# Tuning a minibinder against CheX

The target is CheX, a chemotaxis protein from Gammaproteobacteria. Its binding site combines a helical stretch with neighbouring loops and strands, mixing arginines with nonpolar patches.

Target sequence: MDENDIQILIDGTVHYFRSTVGQSTEVGAPYLVEDREPVVSDFTGIIAISGVYTGCVYFTAPRAMLRHILMVNGETRADAEFMADVVGEVANTISGNARRHFGSEFEISVPEVFEGRAKDGQLQLAERSFVIPIAWRQYRASLVVSLID

Starting 93-residue minibinder: HLKPLNPKSLFMIVLVFIDIVKDEGLILDREEVKKGIIEFAKEEGYEVDEDMLDDLLDKLAFLFDKNGILNIENYEKIQDKIYEEAIEFAKQQ

The structures and binding changes described here are computational predictions, not observations.

At the start, the binder's helix 1 laid Met12 and Ile13 against target Met71, and Val16 against target Arg67 and His68, while its Asp19 formed a salt bridge with that arginine. Helices 2 and 4 added further contacts. Each mutant was built from and compared with the best design so far, called the reference. All substitutions were in the binder.

## Lys8→Ser, Val16→Asp, Asp23→Met, Phe40→His

The modelled interaction got far weaker, with no reliable binding pose. Lys8 had touched target Thr76, Asp23 had sat near target Asp42, and Val16 and Phe40 had both rested against target His68. Burying a charge at position 16 may have outweighed any relief of repulsion at 23.

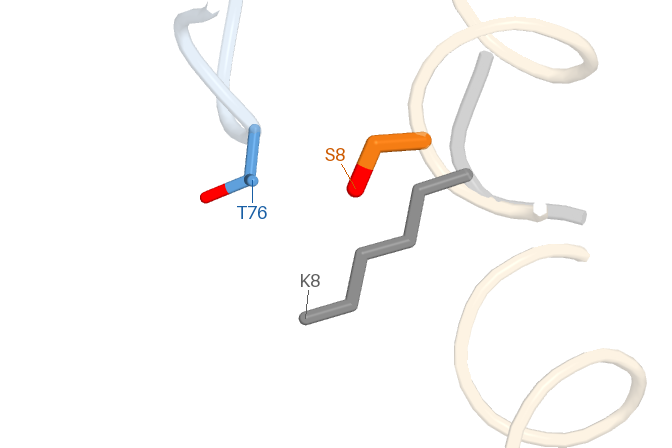
Lys8→Ser overlaid on the reference pose, with the old side chain gray, the new one orange and target Thr76 blue. Only one of the repeated predictions is pictured each time, with dashes for its possible hydrogen bonds; the text counts only contacts that most of the models share.

## Leu15→Met, Tyr83→Asn

This mutant was predicted to bind better and became the reference. On helix 1, methionine lay against target Arg67, as leucine had. On helix 4, Tyr83 had contacted target Ala78 and Asp79 and hydrogen-bonded to their backbone, whereas the smaller asparagine only grazed Asp79. These contacts do not readily explain the gain.

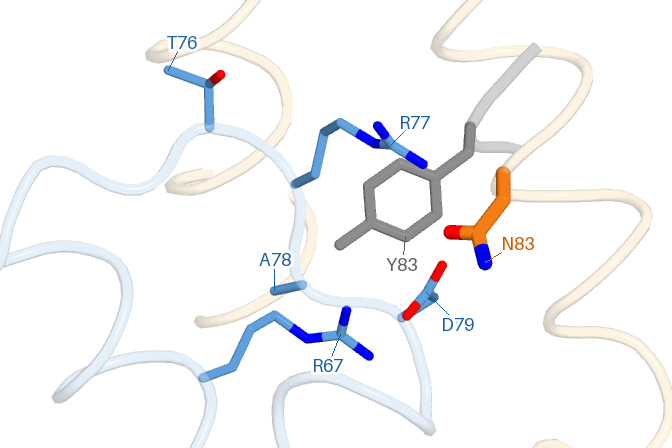
Tyr83→Asn beside target Arg67 and Thr76 through Asp79.

## Val16→Asp, Asp19→Gln, Asp23→Ile, Tyr75→Gln

Predicted binding was far worse, and the binder could not be placed with confidence. Neutral glutamine could not reproduce Asp19's salt bridge to target Arg67, and helix 4 gave up the Tyr75 ring that had leaned on target Arg63. Aspartate again replaced the nonpolar Val16, so several causes were plausible.

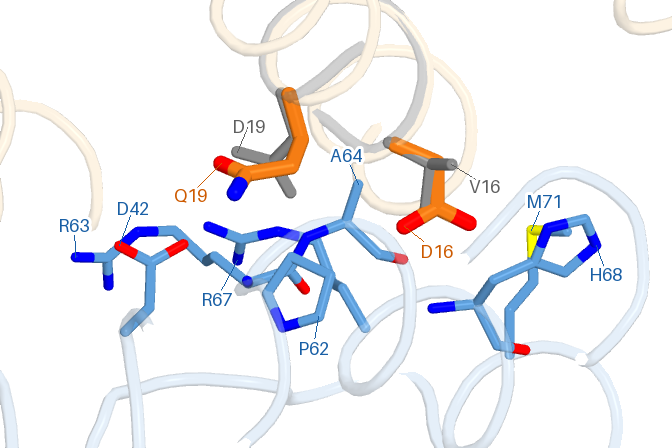
Val16→Asp and Asp19→Gln overlaid on the reference pose, near target Arg63, Arg67 and His68.

## Ile13→Ala, Ile20→Phe, Gln79→Ser, Ala86→Ser

These substitutions left a much weaker modelled interaction and an uncertain pose. Ile13 had met target Met71, Ile20 had met target Tyr139, and Gln79 had hydrogen-bonded to target Arg67; Ala86 had no lasting contact. Shorter side chains at 13 and 79 may have fallen short of their partners, while phenylalanine may have crowded its site.

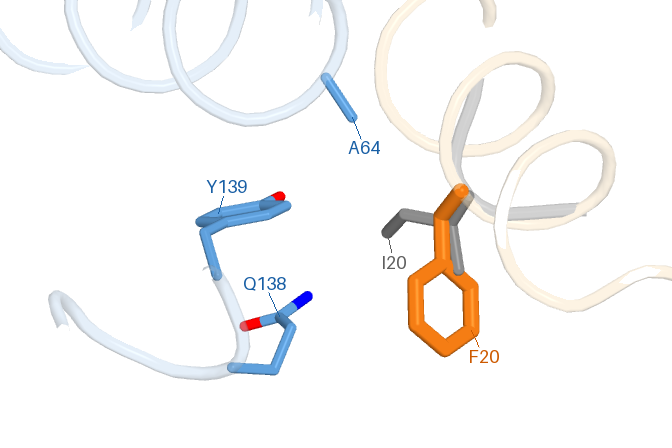
Ile20→Phe with target Ala64, Gln138 and Tyr139.

## Met12→Ile, Asp19→Tyr

The mutant was predicted to bind far worse, without a dependable pose. In the reference, Met12 reached target Leu70, Met71, Thr76 and Ala78. Branched isoleucine may have followed that surface less well than flexible methionine, and tyrosine removed the charge that had paired with target Arg67.

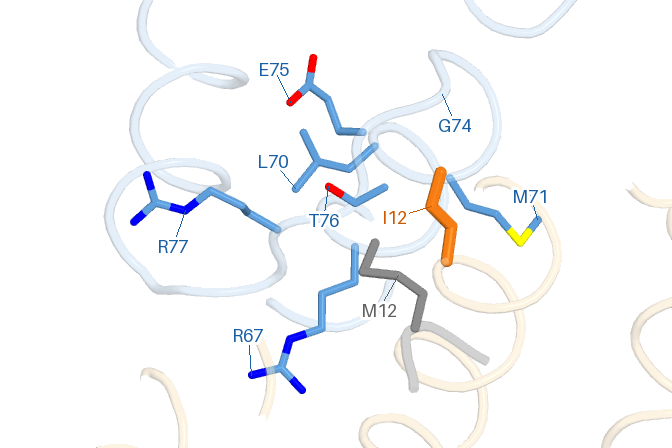
Met12→Ile among target Arg67, Leu70, Met71 and Thr76.

## Lys8→His, Tyr75→Glu

Here the modelled interaction got weaker. His8 kept the contact with target Thr76, although Met12 lost its own. Glu75 exchanged tyrosine's packing against target Arg63 for a salt bridge. Charged groups must shed water to pair, so a new bridge need not repay lost packing.

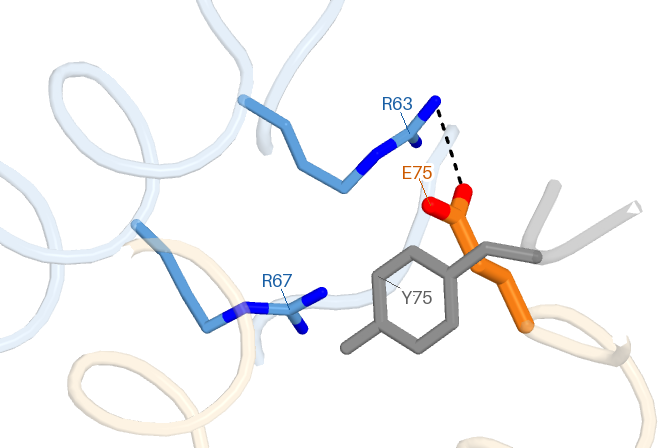
Tyr75→Glu with target Arg63 and Arg67.

## Glu76→Ser, Asn83→Gln

Predicted binding was essentially unchanged, so the reference stayed. Ser76 lost glutamate's faint contacts with target Arg63 and Glu115, while the longer Gln83 skimmed the target loop from Thr76 to Asp79. Binder Gln79 also settled against target Arg67. These helix 4 adjustments may have been minor or cancelled out.

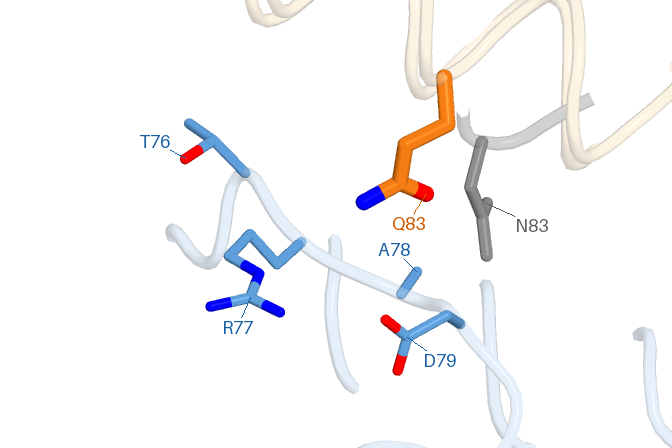
Asn83→Gln beside target Thr76, Arg77, Ala78 and Asp79.

## Asp19→Leu, Glu76→Trp

With this pair, the design was predicted to bind worse. Leu19 touched target Arg63, Ala64 and Arg67 but could form no salt bridge. Trp76 spread across a patch including target Phe43 and Met83 and hydrogen-bonded to target Glu115.

Meanwhile, Val16 gained contact with target Met71, but Met12 lost target Leu70 and Ala78, and Met15 lost target Arg67. The broad aromatic contact apparently did not compensate for the losses along helix 1.

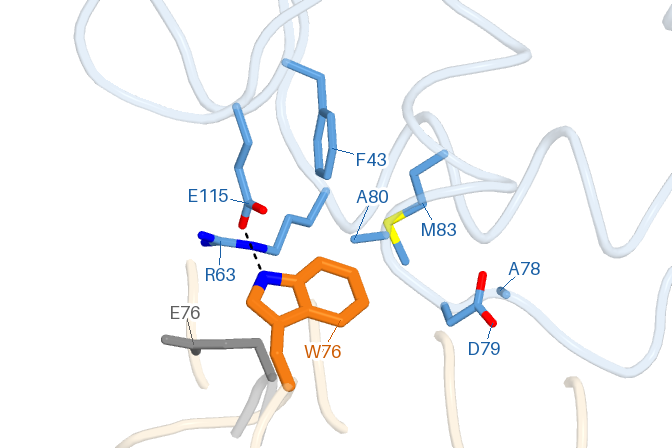
Glu76→Trp near target Phe43, Arg63, Met83 and Glu115, with the old binder overlaid on the new pose.

## Asp19→Met, Ile20→Gln, Glu24→Arg, Gln79→Glu

The modelled interaction became far weaker, and no trustworthy pose emerged. Met19 removed a charged partner of target Arg67, which an acid at 79 apparently could not replace. Gln20 put a polar amide where isoleucine had met target Tyr139. Glu24 had only brushed target Gln138.

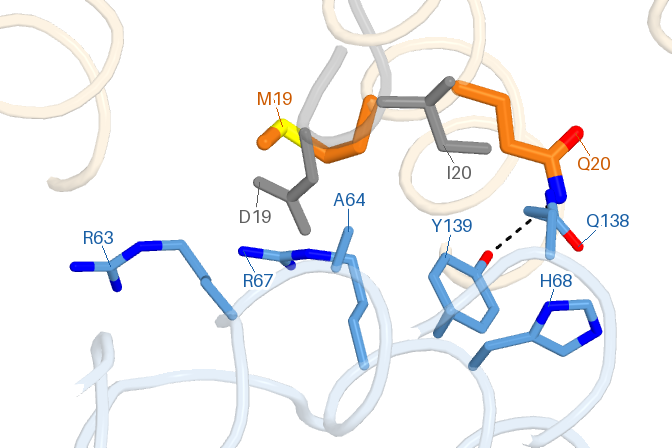
Asp19→Met and Ile20→Gln with target Arg63, Arg67 and Tyr139.

## Lys3→Ile, Lys8→Leu, Leu56→Phe, Leu70→Lys

Together these made the modelled interaction stronger, and all were carried into the new reference. Only Leu8 steadily touched the target, at Thr76, whose methyl group may suit a nonpolar neighbour. Positions 3 and 70 lay in loops, and 56 in helix 3.

Elsewhere, Phe11 gained contact with target Ala78, Met12 traded target Leu70 for target Glu75, and Glu76 formed a salt bridge with target Arg63. The binder may have settled differently, but no single substitution could be credited.

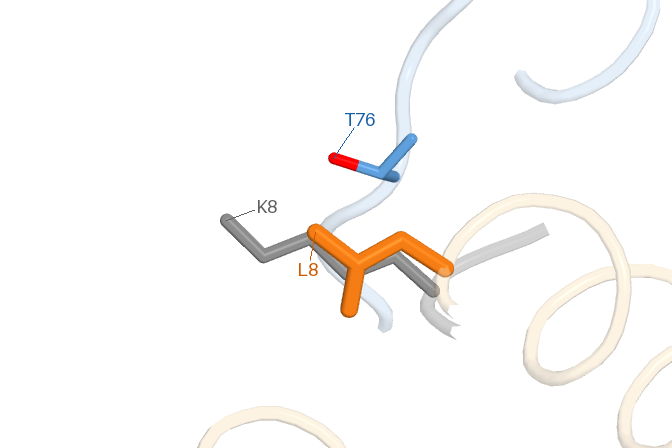
Lys8→Leu beside target Thr76.

## Asp19→Tyr, Lys22→Leu, Asp23→Phe, Glu44→Met

This combination was predicted to bind far worse, with its placement unresolved. It removed like-charge pairings between Lys22 and target Arg63 and between Asp23 and target Asp42. However, it also removed the acids that bridged target Arg67 and Arg137, along with Glu44's hydrogen bond to target His68, which probably mattered more.

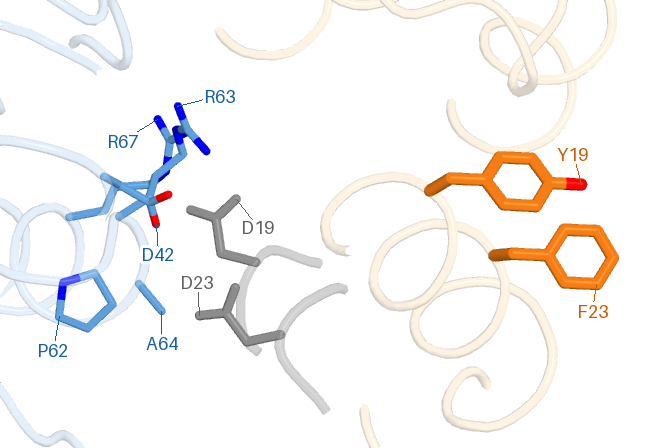
Asp19→Tyr and Asp23→Phe overlaid on the reference pose, near target Asp42, Arg63 and Arg67.

## His1→Asn, Ala86→Ser

Predicted binding got worse. Neither the N-terminal residue nor position 86 in helix 4 touched the target consistently, before or after. Binder Asp80 no longer sat near target Asp79, which should have eased repulsion, so the contacts left this result unexplained.

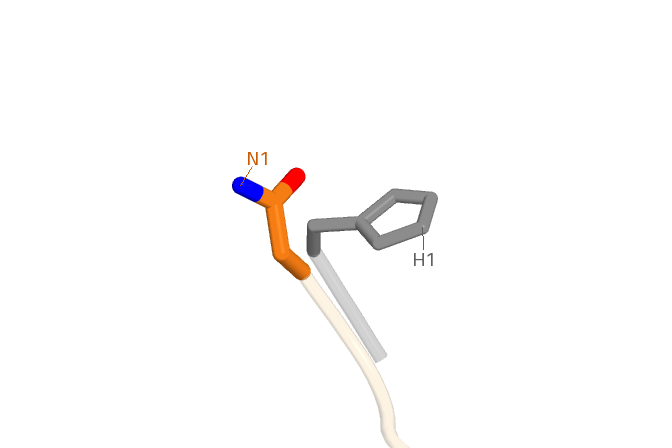
His1→Asn, with no target residue close enough to show.

## Phe11→Tyr, Ile18→Thr, Lys66→Glu, Glu76→Asp

A much weaker modelled interaction followed. Tyr11 lost phenylalanine's contact with target Ala78, the shorter Asp76 lost the bridge to target Arg63, and Met12 parted from target Arg67 and Glu75. Asp19 gained packing against target Arg67. Positions 18 and 66 had no stable target contacts, but could have affected the fold.

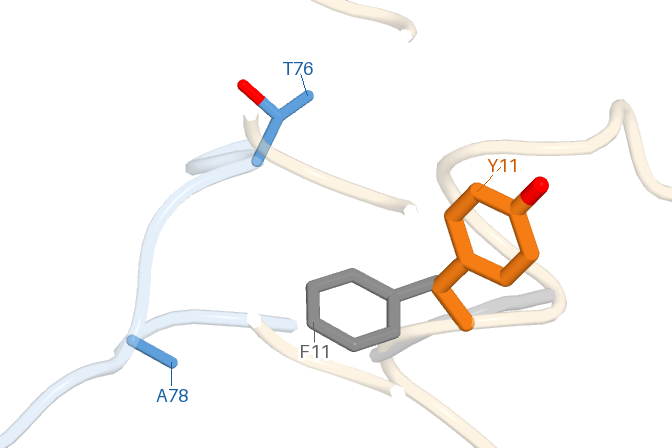
Phe11→Tyr with target Thr76 and Ala78.

## Met15→Ile, Phe40→Leu, Tyr75→Arg, Glu76→Gln

The design was predicted to bind much worse and had no convincing pose. In the reference, Met15 touched target Arg67, Tyr75 hydrogen-bonded to it, and Phe40 met target His68. Adding a positive charge near the target's arginines while neutralising Glu76 was plausibly unfavourable, and packing may also have suffered.

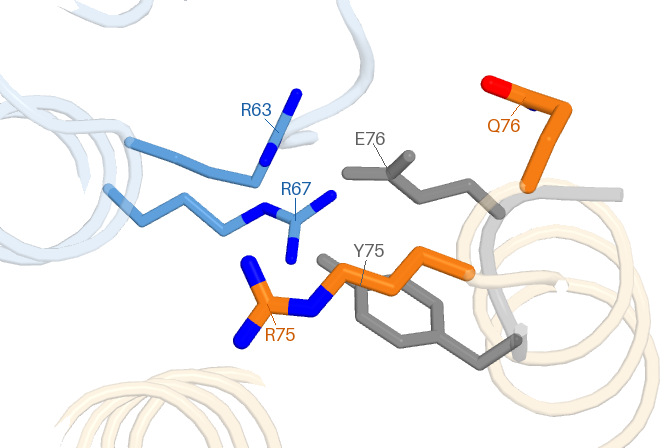
Tyr75→Arg and Glu76→Gln with target Arg63 and Arg67.

## Ile13→Asp, Val16→Ile, Ile20→Leu, Glu44→Lys

The modelled interaction got far weaker, leaving the pose in doubt. Asp13 put a charge where isoleucine had met target Met71, and Lys44 reversed the charge facing target Arg137. Either seemed a likelier cause than the milder shape changes at 16 and 20, though none was tested alone.

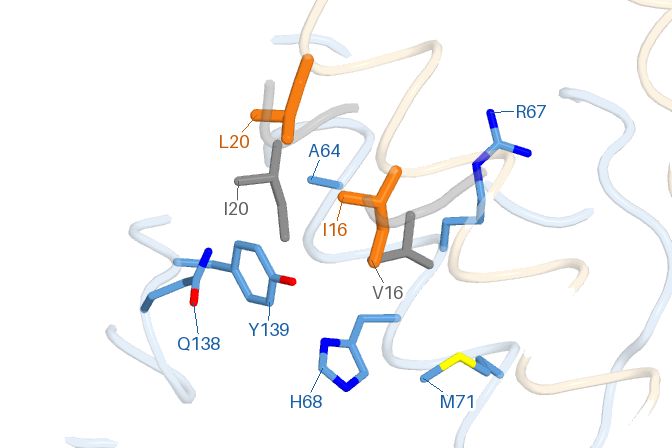
Val16→Ile and Ile20→Leu overlaid on the reference pose, near target Arg67, His68 and Tyr139.

## The final design

The best design carried Lys3→Ile, Lys8→Leu, Leu15→Met, Leu56→Phe, Leu70→Lys and Tyr83→Asn, and was predicted to bind far better than the start.

Final sequence: HLIPLNPLSLFMIVMVFIDIVKDEGLILDREEVKKGIIEFAKEEGYEVDEDMLDDFLDKLAFLFDKNGIKNIENYEKIQDKINEEAIEFAKQQ

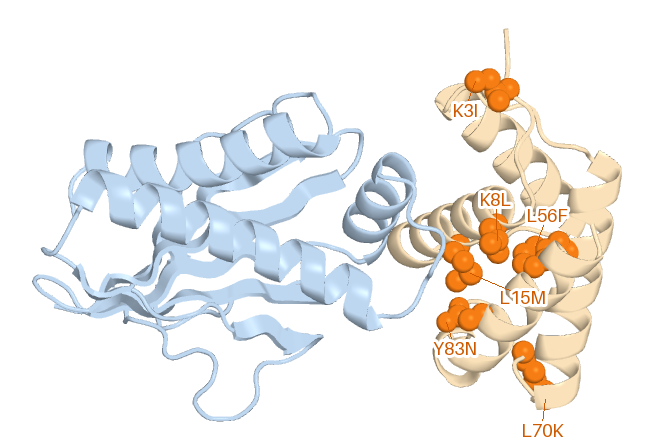
The final complex, with the target pale blue, the binder pale orange and side chains that differ from the start as orange spheres.

## What CheX wants from a binder

The predictions favoured a nonpolar face on helix 1: Leu8, Phe11 and Met12 against the target loop around Thr76 and Ala78, Ile13 on target Met71, Met15 and Val16 by target Arg67, and Ile20 on target Tyr139. From helix 2, Phe40 supplied an aromatic neighbour for target His68.

Around that face, they favoured acids able to reach the target's arginines: Asp19 for Arg67, Glu44 for Arg137 and Glu76 for Arg63. Binder Tyr75 and Asn83 added hydrogen bonds to target Arg67 and Asp79, respectively. Every mutant that replaced Asp19 was predicted to bind worse, although each carried other substitutions too.

With that caveat throughout, the predictions argued against charges at binder positions 13 and 16, removing the paired acids, and gaining new surface at the expense of helix 1's contacts.